Interviewer: The site has a phenylalanine sitting among acidic side chains. It belongs to our target, a Roadblock/LAMTOR2 domain-containing protein from the Terrabacteria group: MELDEILSNLIENVDGAIGAAVGGLDGLLVEQFPADARVPLSSLVAENANLIRNTVNAYKTVLNLGAVGEMIVQSDKVMSYLRPITGDFFLTLVLEPKGNLGKARLMSNEAVRQLKGTLS

The starting binder is an antibody Fv, numbered sequentially along each chain: VH: QVQLVQSGSELKKPGASVKVSCKASEYSFTKYAMNWVKQAPGQGFEWMGWIGSFMDQLTYAQGFTGRFVFSLDTSVSTAYLQISSLKAEDTATYYCANLGRPKKSYWGQGTTVTVSS VL: DVVMTQTPPSLPVNPGEPASISCRSSQSLLNQFGHNLLHWYLQKPGQSPQLLIYKASKRASGVPDRFSGSGSGTDFTLKISWVEAEDVGVYFCSQNLNGRVTFGGGTKLEIK

In silico complex, binder last:
Amino acid sequence: MELDEILSNLIENVDGAIGAAVGGLDGLLVEQFPADARVPLSSLVAENANLIRNTVNAYKTVLNLGAVGEMIVQSDKVMSYLRPITGDFFLTLVLEPKGNLGKARLMSNEAVRQLKGTLS
Amino acid sequence: QVQLVQSGSELKKPGASVKVSCKASEYSFTKYAMNWVKQAPGQGFEWMGWIGSFMDQLTYAQGFTGRFVFSLDTSVSTAYLQISSLKAEDTATYYCANLGRPKKSYWGQGTTVTVSS
Amino acid sequence: DVVMTQTPPSLPVNPGEPASISCRSSQSLLNQFGHNLLHWYLQKPGQSPQLLIYKASKRASGVPDRFSGSGSGTDFTLKISWVEAEDVGVYFCSQNLNGRVTFGGGTKLEIK
């Protein structure tokens, strides 16, 4: 299954989802859906890569508090749901502010499982 | 499954206005913009632009920036195309369409606007 | 604006024979992720368009495997391995590379 197909299935099944991306921890955008996204997914991946890298290192290495499972960034215009996929990659799922976070978690579990199989 | 149902065809005189509706089943204008497409009799398609509700996103194609107005009423899942100061060259079938999905497209049945003296 | 040039404009064909339609774009339709954002539609007489092929080579749901798409960058081809009477209509290519859509001029496929 292609990366953009995994992302499209994810956003199709989450109420309020408006875009999704796979990013590298180096800040590079690996894939996105939609291809002509109305959300600045490239910029979000670049900024979120810094946040994820620092937070994962802080929890696992500096503070010895374990692996980070997810991060959520809520603004007045969007909710960004962030998931590590592997040591090198992460998922960004963007929802409208009142999007269904519970469904986002559930559907992201499947998406991350599929992405791990494709990105290794 | 998305269904797009458009308002009925119309016969208009030059200088009049028309408002075409496109009602969508199970459609999120935040997630997917609604496209408008013109097909003149016996001719191909011209993309007119799109409208979505997320961050007031709106784009008109070149040639459709004057007399053409897109609008949404998200409370009834309906998109609108209004054409003012109708001209004979506006005679066409107008479609609403979801063109942004990689595996599927959804098109309304078309609304034929005929402008004649 | 991306210009889409489609040939031939008319394609008379006998039933059971192959058909081939060409679409050429004024710029590459290959996006930064390696996807060709070129799509093929069929408008049967009196109907709305239906999607046949997306991303240059992928068949839409319910489309027979006698329809195939190929090409990359600026040069794309739709092939019908054998034409049936139900295939009559106007075929269009389209692109949506930068969120703006353009269409080819169409190819009218007719039975001889």

How do they meet?

Designer: Every structure and every shift in binding here comes from computation, not experiment. H: and L: mark the binder's heavy and light chains, and unprefixed residues are the target's. That phenylalanine, Phe33, lies on a strand, under CDR-H3. Nearby are Glu2, a helix bearing Asp4, Glu5 and Glu12, and a loop bearing Asp36 and Arg38.

Interviewer: What does H:Gly100Ser do in CDR-H3?

Designer: It makes a better predicted binder. Glycine only grazes Phe33, whereas serine hydrogen-bonds to Asp36, and H:Tyr32 settles against Pro34. A small hydroxyl seems to suit that loop carboxylate. This variant becomes the baseline.

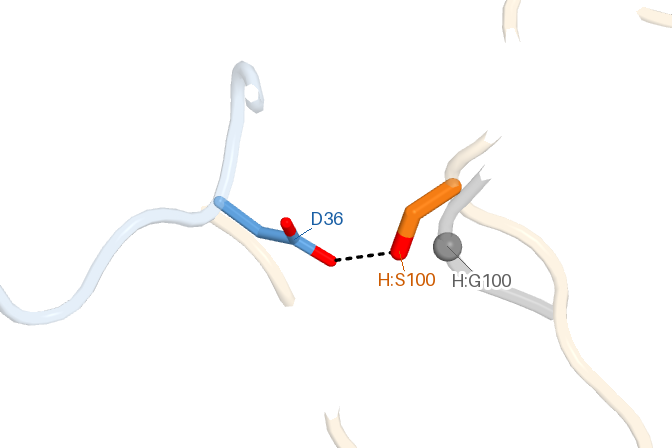
H:Gly100Ser beside Asp36, with the old side chain gray, the new one orange and target residues blue. Here and below, any dashes link polar atoms that lie close in one sampled model; some don't hold up in repeat predictions, and the text doesn't count them.

Interviewer: And H:Met55Gln + H:Arg101Met + L:Leu37Met?

Designer: The modelled interaction gets stronger, so all three carry forward. In CDR-H3, H:Met101 trades arginine's salt bridge with Glu12 for simple contact. H:Gln55 in CDR-H2 and L:Met37 in CDR-L1 brush Lys77 and Ala35, where their predecessors had no lasting contact. H:Thr30 loses Ile18. The contacts don't readily explain the gain, and no single mutation can be credited.

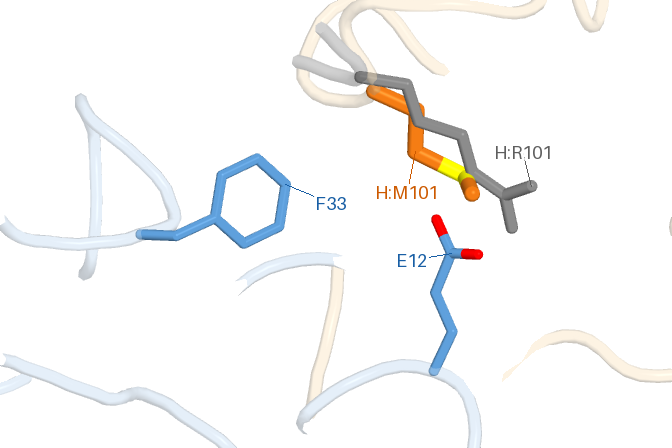
H:Arg101Met with Glu12 and Phe33.

Interviewer: How about H:Phe54Glu + H:Thr59Ala + L:Tyr54Lys?

Designer: Predicted affinity falls sharply, and the baseline stands. In CDR-H2, H:Phe54 rests against Ile18, Val39 and Val78, and glutamate keeps none of that. The framework's L:Tyr54 loses its hydrogen bond to Glu5, while H:59 holds no contact either way. The H:Ser100 bond to Asp36 also goes. Offering a charge to a hydrophobic patch is a plausible culprit, but it isn't isolated.

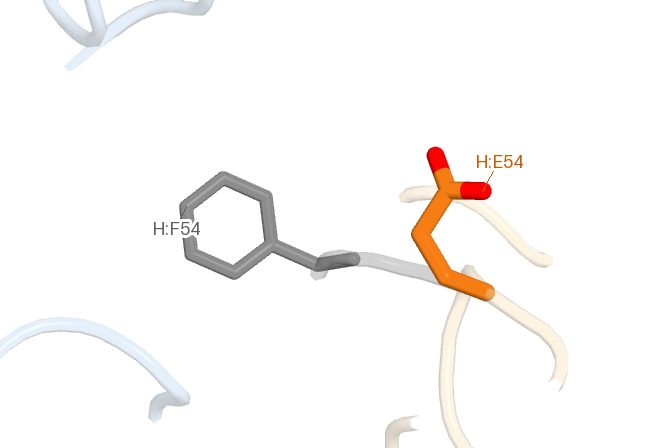
H:Phe54Glu, with the old binder laid onto the new pose and no target residue near enough to draw.

Interviewer: What comes of H:Pro102Leu, in CDR-H3?

Designer: It comes out far ahead in the prediction and is the new baseline. Proline touches only Phe33. Leucine keeps that and reaches Asp4, Glu5 and Ser8, while H:Lys103 gains a salt bridge to Glu5. It probably fills the space between helix and strand, since even acidic residues have carbon stems to lean on. That seems to outweigh losing the L:Tyr54 bond to Glu5 and the H:Tyr32 contact with Phe33.

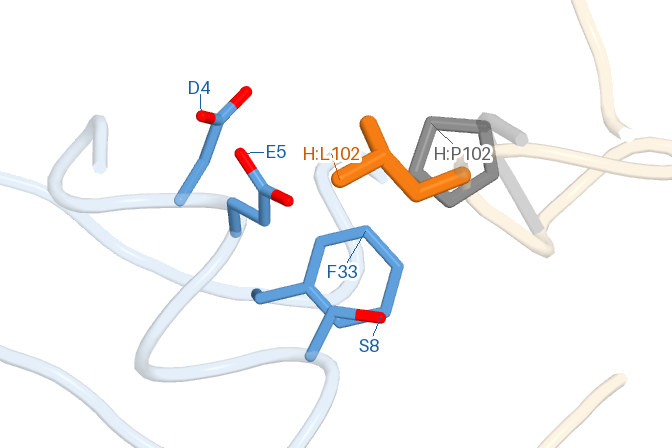
H:Pro102Leu among Asp4, Glu5, Ser8 and Phe33.

Interviewer: Take H:Lys31Gly + H:Leu102Lys + L:Phe33Ala.

Designer: That is a much poorer predicted binder, and it isn't kept. The model cannot place it reliably, so I can only say what is replaced: the leucine, the CDR-H1 lysine that meets Ile11 and Ala17, and the CDR-L1 ring lying along Leu29 through Gln32. This variant alone can't apportion the loss.

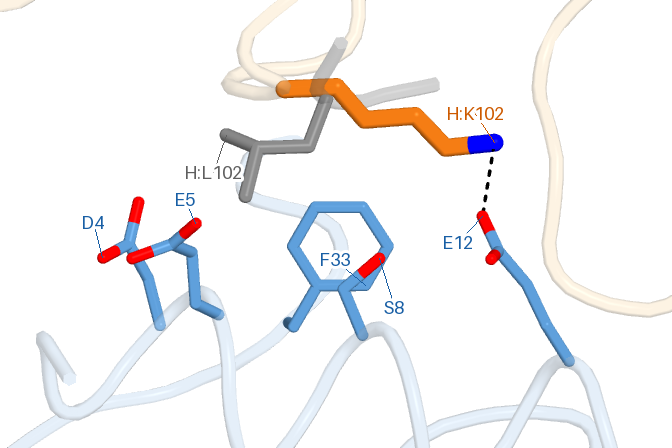
H:Leu102Lys with Asp4, Glu5, Ser8, Glu12 and Phe33.

Interviewer: What about H:Tyr32Val, in CDR-H1?

Designer: The modelled interaction gets much weaker, so tyrosine stays. It hydrogen-bonds to Glu12 and lies against both Glu12 and Pro34. Valine, short and without a hydroxyl, holds neither. H:Met101 picks up contact with Glu12, apparently too little to compensate.

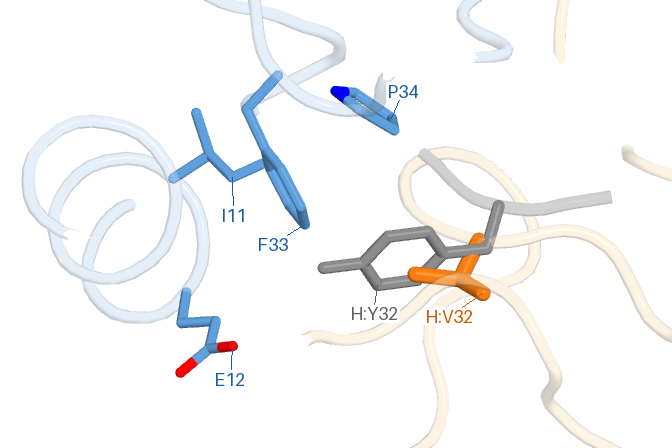
H:Tyr32Val near Ile11, Glu12, Phe33 and Pro34.

Interviewer: And L:Lys58Arg, in CDR-L2?

Designer: Predicted affinity is about level, and the baseline holds. Lysine forms a salt bridge with Glu2. Arginine touches Glu2 but bridges to Asp4, and L:Lys55 loses its own bridge to Glu2. The charges appear to swap partners without net benefit.

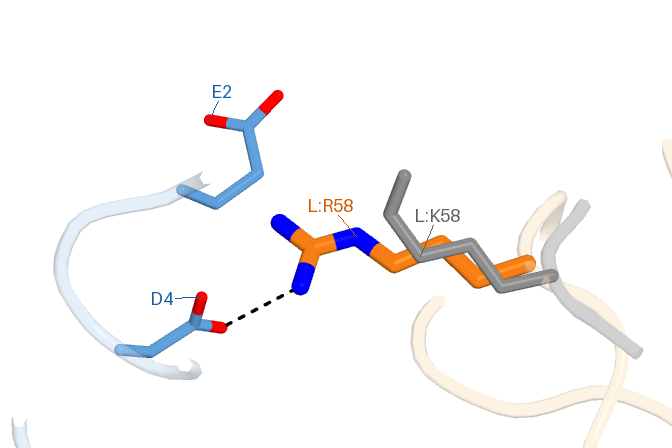
L:Lys58Arg with Glu2 and Asp4.

Interviewer: How does H:Ser100Lys fare?

Designer: It comes out behind in the prediction, so serine remains. Lysine turns the hydrogen bond with Asp36 into a salt bridge, and the backbones of H:Phe29 and H:Thr30 gain bonds to Arg38. But H:Tyr32 leaves Pro34. I infer that the longer side chain disturbs the local fit.

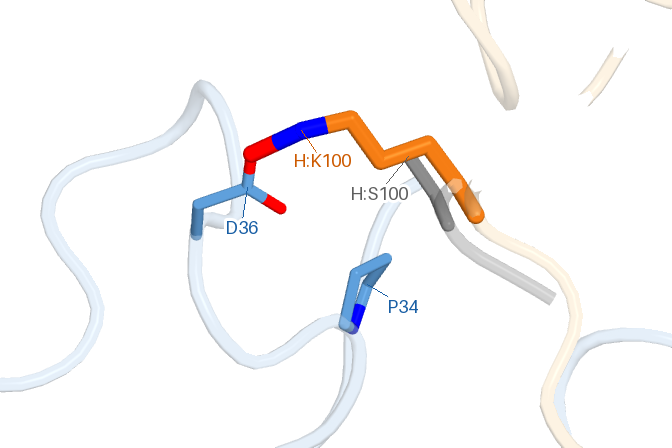
H:Ser100Lys beside Pro34 and Asp36.

Interviewer: What happens with L:His35Arg, in CDR-L1?

Designer: Predicted affinity falls, and the mutation is dropped. Histidine nestles against Asp4 and Glu31, hydrogen-bonding to both. Arginine forms salt bridges with those and Glu2, but loses the close fit against Glu31. Exposed charge pairs must compete with water, so a compact ring may be worth more here.

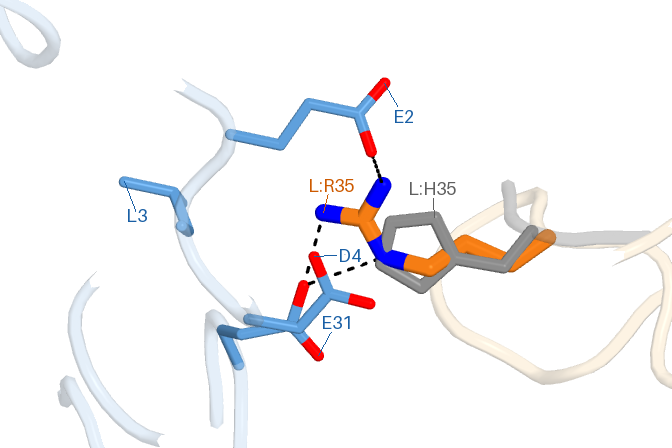
L:His35Arg with Glu2, Leu3, Asp4 and Glu31.

Interviewer: And H:Tyr32His?

Designer: It is a poorer predicted binder, so we keep the baseline. Histidine preserves the hydrogen bond and contact with Glu12 but misses Pro34, and H:Ser100 loses Asp36. Together with the larger drop for valine, this suggests the position needs both a polar group and enough ring to span helix and loop.

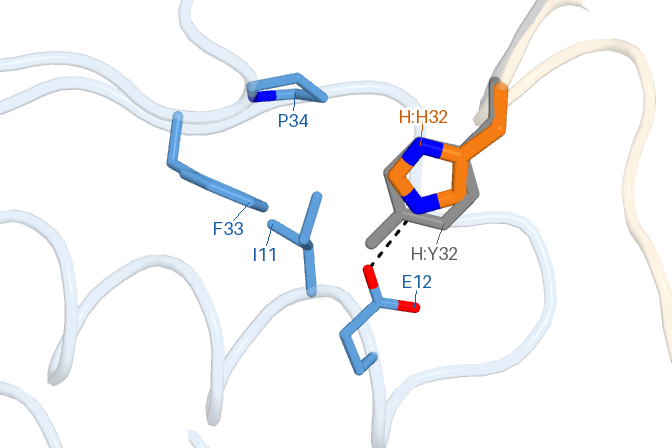
H:Tyr32His near Ile11, Glu12, Phe33 and Pro34.

Interviewer: What does H:Lys31Ala do?

Designer: The modelled interaction is essentially unchanged, and lysine stays. Its contacts with Ile11 and Ala17, including a bond to the Ile11 backbone, give way to a main-chain hydrogen bond with Ala17. H:Thr30 also bonds to that backbone, and H:Lys104 pairs with Glu12. These rearrangements may cover the loss.

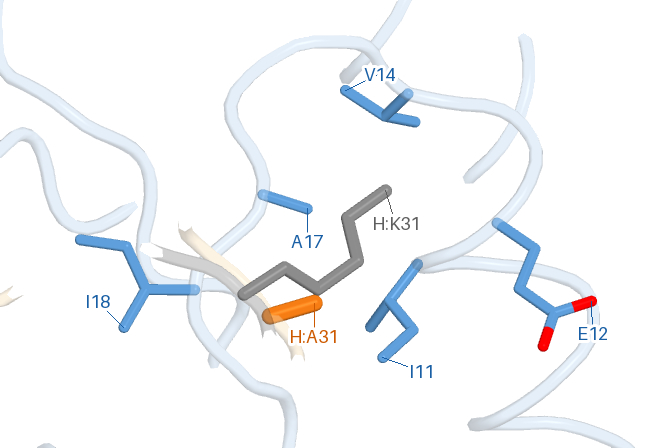
H:Lys31Ala with Ile11, Glu12, Val14, Ala17 and Ile18.

Interviewer: How about L:Phe33Leu?

Designer: It roughly ties in the prediction and isn't adopted. The ring covers Leu29, Val30, Glu31 and Gln32, while leucine retains only Leu29 and Glu31. Elsewhere, H:Tyr32 meets the target's Phe33 and the CDR-L2 salt bridges shuffle. The ring's broader coverage seems to add little.

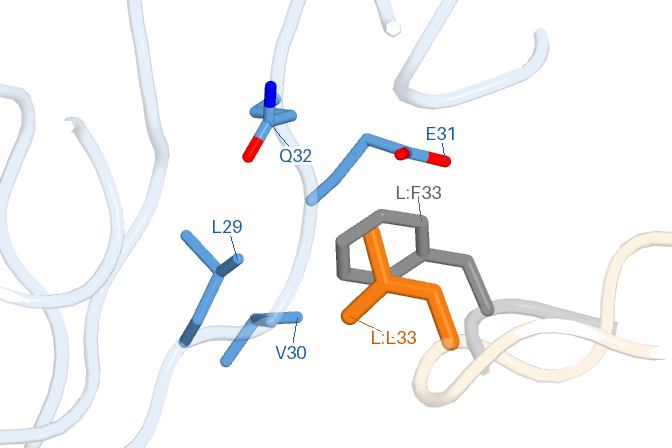
L:Phe33Leu along Leu29, Val30, Glu31 and Gln32.

Interviewer: And H:Leu102Arg?

Designer: Predicted affinity falls steeply, so leucine remains. Arginine still touches Asp4, Glu5 and Phe33, and adds a salt bridge to Asp4 and a hydrogen bond to its backbone. It loses Ser8, though. Confining a charge beside an aromatic ring probably costs more than the pairing repays, which could also apply to the earlier lysine here.

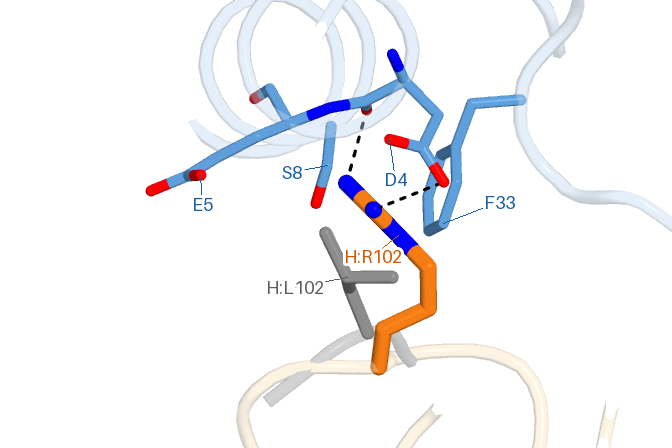
H:Leu102Arg among Asp4, Glu5, Ser8 and Phe33.

Interviewer: What about L:Phe33Ala by itself?

Designer: Predicted affinity hardly moves, and the baseline stands. Alanine keeps only Glu31, while L:Gln32 bonds to Ser42 and L:Met37 meets Ala35. So this mutation alone doesn't account for the earlier combined loss. With alanine also tolerated at H:31, suspicion falls on H:Leu102Lys, although glycine at H:31 or the combination could contribute.

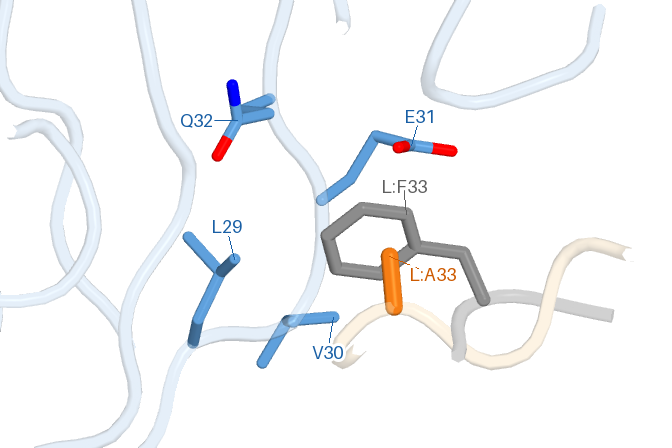
L:Phe33Ala along Leu29, Val30, Glu31 and Gln32.

Interviewer: How does H:Thr30Ser + H:Ser100Tyr + H:Leu102Ile turn out?

Designer: The modelled interaction gets weaker, and none is kept. In CDR-H1, serine hydrogen-bonds to Glu96, which threonine simply touches. Tyrosine leans on Asp36 without the hydrogen bond. Isoleucine keeps Asp4, Glu5 and Phe33 but misses Ser8, and H:Lys103 no longer lies against Glu5. Bulk at H:100 or altered branching at H:102 could be responsible, but the effects can't be separated.

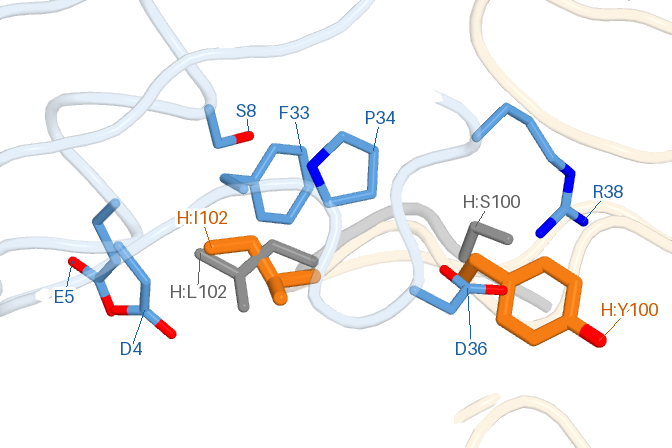
H:Leu102Ile + H:Ser100Tyr with Asp4, Glu5, Ser8, Phe33, Pro34, Asp36 and Arg38.

Interviewer: Which design is best overall?

Designer: The one carrying H:Met55Gln + H:Gly100Ser + H:Arg101Met + H:Pro102Leu + L:Leu37Met. It is a far better predicted binder than the start, with a confidently modelled interface: VH: QVQLVQSGSELKKPGASVKVSCKASEYSFTKYAMNWVKQAPGQGFEWMGWIGSFQDQLTYAQGFTGRFVFSLDTSVSTAYLQISSLKAEDTATYYCANLSMLKKSYWGQGTTVTVSS VL: DVVMTQTPPSLPVNPGEPASISCRSSQSLLNQFGHNMLHWYLQKPGQSPQLLIYKASKRASGVPDRFSGSGSGTDFTLKISWVEAEDVGVYFCSQNLNGRVTFGGGTKLEIK

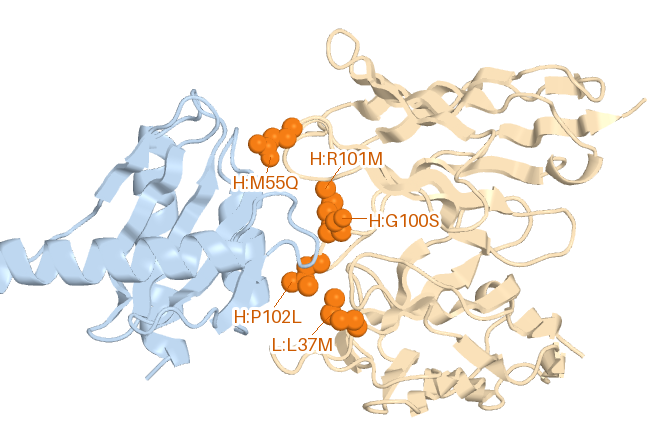
The whole final complex, with the target pale blue, the binder pale orange and side chains that differ from the start as orange spheres.

Interviewer: So what does this target want?

Designer: The predictions favor leucine at H:102, between Phe33 and the helix, tyrosine at H:32, spanning Glu12 and Pro34, and a small hydrogen-bond donor at H:100 for Asp36. They favor histidine over arginine at L:35, facing Asp4 and Glu31, and, less certainly, a hydrophobic ring at H:54 for Ile18, Val39 and Val78.

Around these, the model has H:Trp50 and H:Gln57 holding Arg38, and H:Lys103, L:Lys55 and L:Lys58 pairing with Glu2, Asp4 and Glu5, though only L:58 is varied. H:31 and L:33 each tolerate alanine.

Avoid shrinking H:32, and avoid adding positive charge merely because the surface is acidic. At H:100, H:102 and L:35, long basic side chains gain salt bridges yet lower predicted affinity.